Interface edits in an antibody Fv against a DUF1922 domain-containing protein

The target, a DUF1922 domain-containing protein from Candidatus Bathyarchaeota: MYLVARCPSCGRLMMANTANKTRACPHCAHRAELVGLRVLGRAKTIQEAVALIQSLKEQQGDAEWEPRFKKFKA

The starting antibody Fv: VH: EVQLVESGGGLVQPGKSLKLSCEASGFTFRREGMHWVRQAPGRGLESVAYISNNGGVIKYADAVKGRFTVSRDNAKNLLFLQMNILKSEDTAMYYCARNDGIEDYWGQGTMVTVSS VL: DIQMTQSPSSLPASLGDRVTINCQASQDVGINLNWYQQKPGKAPKLLIYYTEVLADGVPSRFSGSGSGRDSSFTISSLESEDIGSYYCQQMEEAPFTFGPGTKLEIK

Predicted complex (target, then binder):
Amino acid sequence: MYLVARCPSCGRLMMANTANKTRACPHCAHRAELVGLRVLGRAKTIQEAVALIQSLKEQQGDAEWEPRFKKFKA
Amino acid sequence: EVQLVESGGGLVQPGKSLKLSCEASGFTFRREGMHWVRQAPGRGLESVAYISNNGGVIKYADAVKGRFTVSRDNAKNLLFLQMNILKSEDTAMYYCARNDGIEDYWGQGTMVTVSS
Amino acid sequence: DIQMTQSPSSLPASLGDRVTINCQASQDVGINLNWYQQKPGKAPKLLIYYTEVLADGVPSRFSGSGSGRDSSFTISSLESEDIGSYYCQQMEEAPFTFGPGTKLEIK
């Protein structure tokens, strides 16, 4: 079972295996705990998880991630 | 077509500084996180620095932390690497890269040689 | 750091051959493994990510498999344009280390 989520440090989309407790972001190297991730989707196979990532990139791009201090109407 | 063009490499003495540039075209640069990756002659690839699309997240390899600074100018589609206090072990081909985990694009690289 | 090895270091092969390159990690890396092709004087090119997923535009003759500490990369039928060096890279934990490379040569 695979999770698709954004890295909490850089905001890039990544895949994580639910058999593990943590995942290092392949883009920025930040190691995150799976329990704290905002899960955008789940998949049984790697190929399905990648298809979900591709779909999300088409809708949103590789999102910006930044601290959320008073940054309204950015 | 996607193009990444590095410049600014050259021969420098240890302890000196050098600034690399990368000009991007063919994609929406301001939406992409960017990487600097280096390869010493005859050696493997090493990630050097990462900067997120808006510059809010920056990461460095331990070997360059405190000496190198990555930055970007999204209005001009430029990525930079300021290299201070250069050492002989920094001698490498330096690549500008965009990697989104599914596709990757690399420039042709710019050679930095640190030697007396 | 996770140390990576590759075998063989040099691989002579004939056109049309099935070619396999192996990659071993010092620790479990799961499916977090990439394969790159690098031609002399050129930047590396991502071929495979997450152990088995072809990067965009990569021909179907390339494939990857494996899990844990052991992964393999295969070209089903070697073509002349496949000559170059091939690197695995673990993406489980920083620093994201590369294997030493395999030089693929005709004959």

The site combined a strand-and-loop stretch of the target, from Arg23 to Arg31, with a helical face running from Ile46 to Lys57. Binder residues are marked HC (heavy chain) or LC (light chain), and numbering is sequential along each chain. Every structure and effect described here was computed, and none was measured.

Carrying LC F96W, the binder was predicted to attach more firmly than the starting design. Both rings at this CDR-L3 position lay against target Pro26 and Ala29, so the larger indole probably covered the same nonpolar patch more fully. This design became the running best.

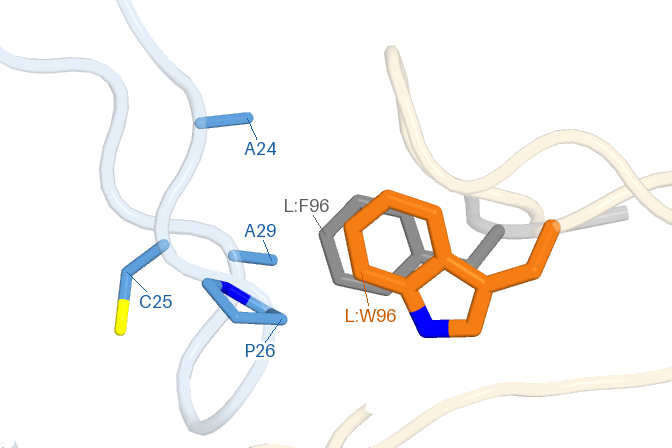
LC F96W beside target Pro26 and Ala29, with the old side chain gray, the new one orange and target residues blue. These views use one predicted model apiece and draw its polar contacts as dashes; only those that persist from model to model count as bonds in the text.

For LC N32Q, the prediction was reduced binding. In CDR-L1, Asn32 had hydrogen-bonded to target Arg23, whereas glutamine only rested against it, and the backbone hydrogen bond between LC Met91 and that arginine also disappeared. The extra methylene may have pushed the amide out of position. Asparagine was retained.

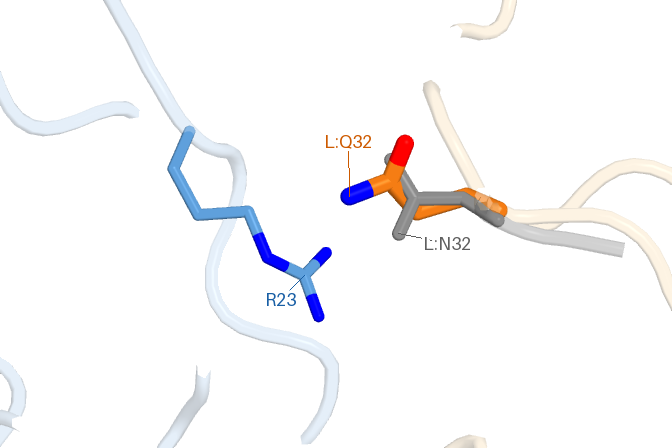
LC N32Q beside target Arg23.

LC N32T+E52D was likely a large setback. LC Asn32 had bonded to target Arg23, and Glu52 in CDR-L2 had leaned on target Ile46. The shorter replacements may have reached neither, but the complex could not be modelled reliably and their effects could not be separated. Both were dropped.

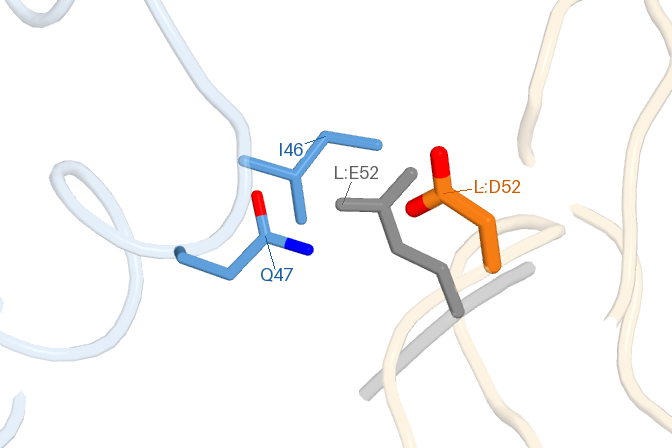
LC E52D beside target Ile46 and Gln47.

For the HC R31L variant, the predicted strength of binding stayed about the same. This CDR-H1 arginine had touched target Trp65 and made a backbone hydrogen bond with target Arg12, while bringing two positive charges close together. Leucine only grazed target Arg12 and Ala63. Relief of repulsion may have offset the lost contacts, and the running best was unchanged.

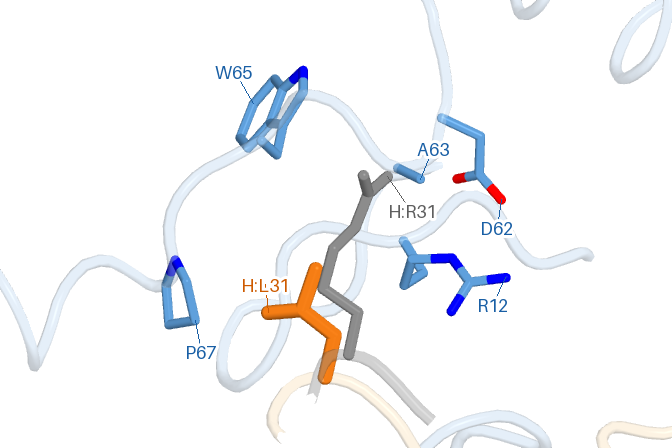
HC R31L beside target Arg12, Ala63 and Trp65.

Following HC I102E, the complex showed improved binding in the prediction. Isoleucine at this CDR-H3 position had only brushed target Ile53, Gln54 and Lys57. Glutamate formed a hydrogen bond with Gln54 and a salt bridge with Lys57, suggesting that a carboxylate better suited this polar end of the helix. The edit was carried forward.

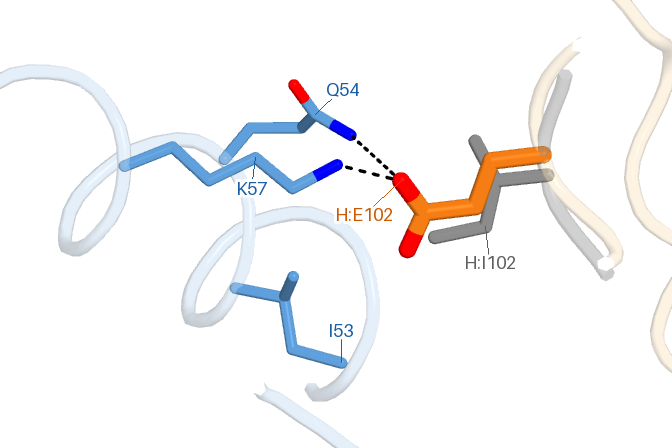
HC I102E beside target Ile53, Gln54 and Lys57.

Following LC Y50E, the binder was expected to bind far more weakly. The CDR-L2 tyrosine had covered target Met15 and hydrogen-bonded to target Arg23. Glutamate made a salt bridge with that arginine, and HC Asp100 gained a backbone hydrogen bond with target His27, but the Met15 contact and the bond from LC Met91 to Arg23 were lost. Charge pairing apparently could not replace the ring's packing, and tyrosine stayed.

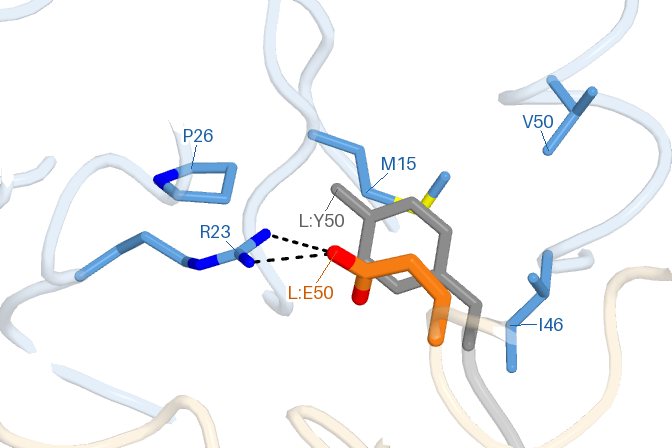
LC Y50E beside target Met15 and Arg23.

Carrying LC V53F, the binder was predicted to attach much less firmly. Val53 in CDR-L2 had sat against target Val50. A phenyl ring may have been too bulky beside the helix, although no dependable structure emerged to show this. The edit was discarded.

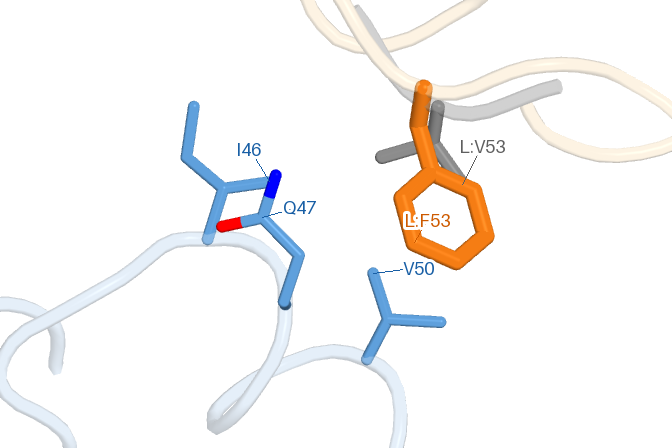
LC V53F beside target Ile46, Gln47 and Val50.

For HC E102I + LC I31F, the computed result was reduced binding. In CDR-L1, Phe31 kept the isoleucine's contacts with target Tyr2 and Ile46 and added Met15, Ala16, Asn17 and Arg23. HC Ile102, however, gave up the bonds to target Gln54 and Lys57 and merely skimmed His27. LC Tyr50 and Glu52 gained contacts on the helix, while LC Val53 left target Val50 and LC Met91 lost its bond to Arg23. Removing the favorable glutamate probably contributed, but the phenylalanine's own effect was unresolved. Neither edit was kept.

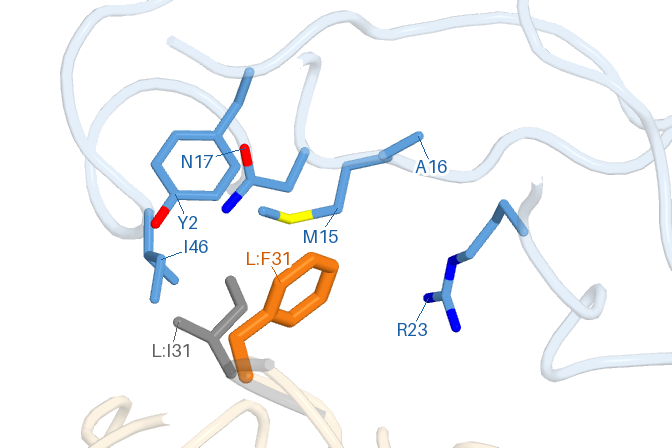
LC I31F beside target Tyr2, Met15, Arg23 and Ile46.

LC Y49V was likely a setback. This framework tyrosine had only glancing contact with target Val50, and valine made no lasting contact. Neighboring LC Tyr50 gained contact with target Ile46 but lost its hydrogen bond to Arg23, so LC Tyr49 may have helped orient it. The running best stood.

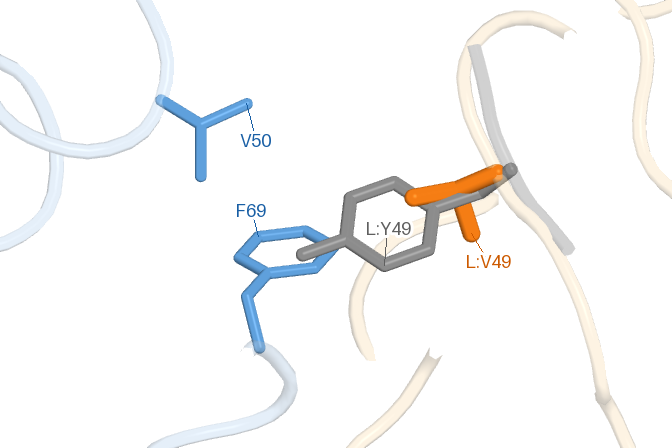
LC Y49V beside target Val50 and Phe69.

For the HC R31G+G33R variant, the predicted strength of binding shrank sharply. In the running best, Arg31 of CDR-H1 had engaged target Arg12 and Ala63 and formed a salt bridge with Glu64, while HC Gly33 just reached target His27. The variant could not be placed with confidence, leaving open whether lost contacts or crowding by the new arginine mattered. The pair was dropped.

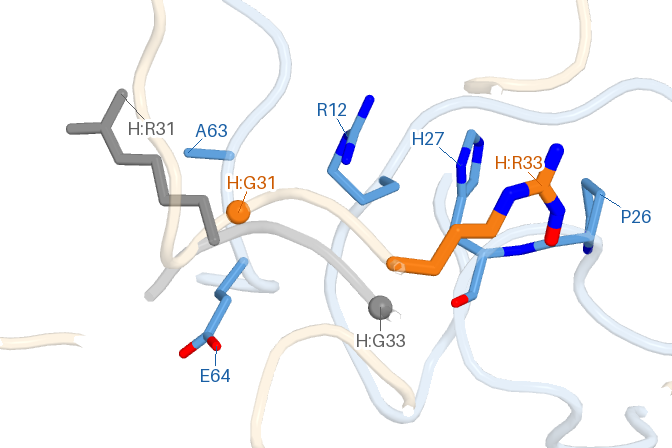
HC R31G+G33R beside target Arg12, His27, Ala63 and Glu64.

Following LC W96Y, the modelled complex showed impaired binding. Where tryptophan had lain against target Pro26 and Ala29, tyrosine scarcely met Cys25 and Ala29. LC Met91 also lost its hold on target Arg23 and Pro26. The smaller, hydroxyl-bearing ring seemed a poorer fit for this patch, and tryptophan remained.

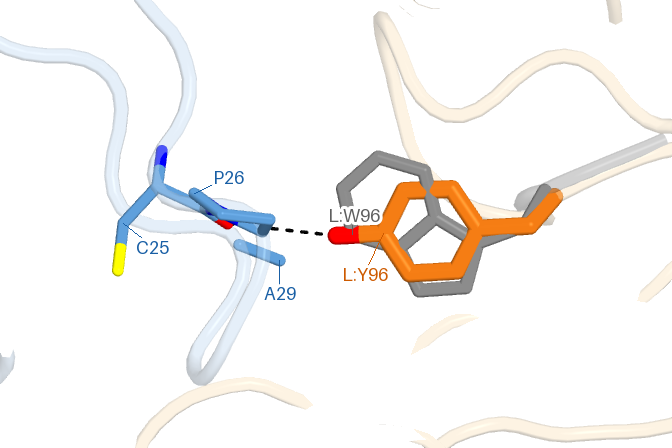
LC W96Y beside target Cys25, Pro26 and Ala29.

Following HC E102D + LC N32R, the binder was expected to bind far more weakly. Aspartate shortened the side chain that had reached target Gln54 and Lys57, and arginine put a positive charge where asparagine had bonded to target Arg23. Either could have hurt, but there was no trustworthy structure to distinguish them. Neither was adopted.

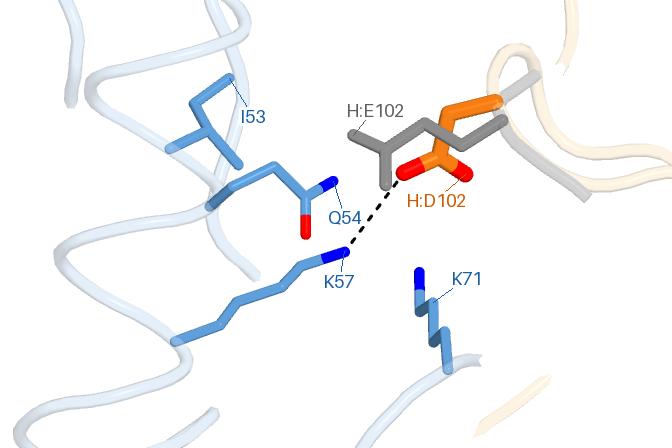
HC E102D beside target Gln54 and Lys57.

Carrying HC Y50G+G55K, the binder was predicted to attach more firmly. In CDR-H2, Tyr50 had hydrogen-bonded to the backbone of target His27 and Cys28 and rested on Cys28 and Ala29. Glycine kept none of this, and HC position 55 had no stable target contact before or after. The contacts did not explain the gain, and neither edit could be credited alone. Both entered the running best.

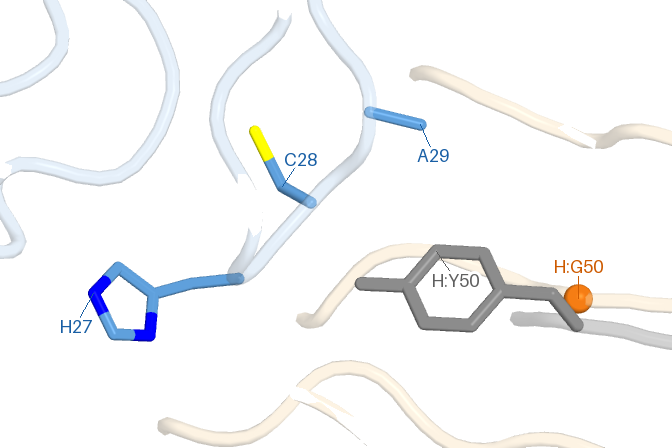
HC Y50G beside target His27, Cys28 and Ala29.

For LC M91F, the prediction was weaker binding. Like methionine, phenylalanine at this CDR-L3 position pressed against target Pro26, but the backbone hydrogen bond with target Arg23 was gone. The rigid ring may have displaced the main chain. Methionine was kept.

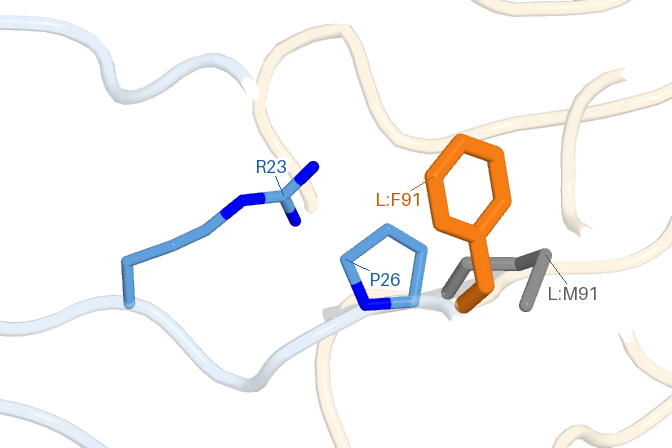
LC M91F beside target Arg23 and Pro26.

HC S52D+V57A, both in CDR-H2, was likely a step backward. Aspartate preserved the serine's contact with target Cys28, whereas alanine lost the valine's packing against target Ala29 and His30. LC Trp96 also exchanged target Pro26 for Ala24. Lost packing was a plausible cause, though a cost from the new charge could not be excluded. Both edits were set aside.

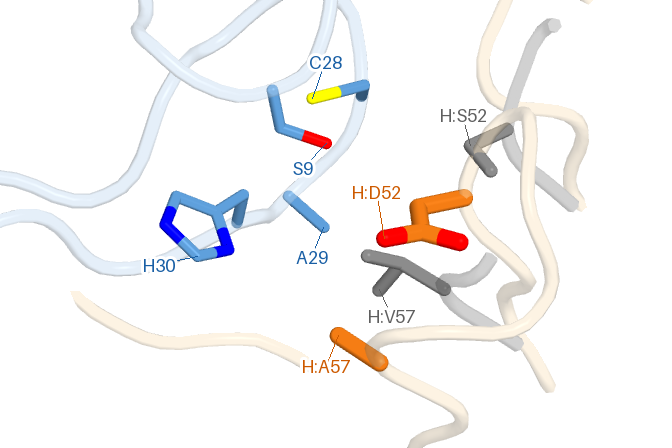
HC S52D+V57A beside target Cys28, Ala29 and His30.

For the LC V53I variant, the predicted strength of binding persisted at about the same level. Isoleucine kept the contact with target Val50 and extended to Ile46 and Gln47, and LC Tyr50 also reached Ile46. The added methylene appeared to fit without clear benefit, so valine stayed.

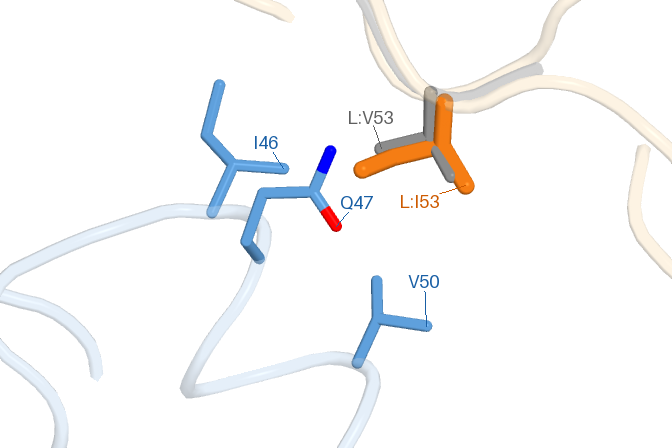
LC V53I beside target Ile46, Gln47 and Val50.

The best design overall carried HC Y50G+G55K+I102E and LC F96W. It was predicted to bind far better than the starting design, with a confidently modelled interface.

Its sequence: VH: EVQLVESGGGLVQPGKSLKLSCEASGFTFRREGMHWVRQAPGRGLESVAGISNNKGVIKYADAVKGRFTVSRDNAKNLLFLQMNILKSEDTAMYYCARNDGEEDYWGQGTMVTVSS VL: DIQMTQSPSSLPASLGDRVTINCQASQDVGINLNWYQQKPGKAPKLLIYYTEVLADGVPSRFSGSGSGRDSSFTISSLESEDIGSYYCQQMEEAPWTFGPGTKLEIK

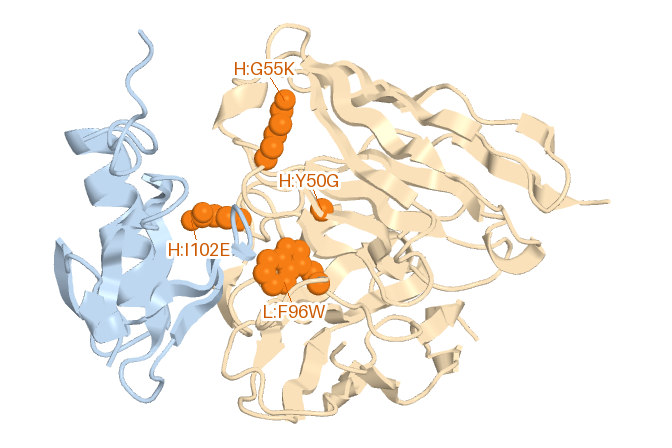
The whole final complex, with the target pale blue, the binder pale orange and side chains that differ from the start as orange spheres.

Around target Arg23, the predictions favored a short amide at LC Asn32, an aromatic hydrogen-bonding side chain at LC Tyr50 and a flexible nonpolar one at LC Met91. Every design seen to lose the backbone bond between LC position 91 and Arg23 fared worse. They also favored tryptophan at LC position 96 over target Pro26 and Ala29, glutamate at HC position 102 opposite target Lys57, and valine or isoleucine at LC position 53 against target Val50. Support for HC Gly50 with Lys55, and for keeping HC Ser52 and Val57 against target Cys28 to His30, came only from paired edits.

The predictions argued against phenylalanine at LC position 53 or 91, a longer amide at LC position 32, and trading the ring of LC Tyr49 for valine or that of LC Tyr50 for an acid. Added contacts or a new salt bridge did not improve predicted binding where the hydrogen bonds around target Arg23 were disturbed.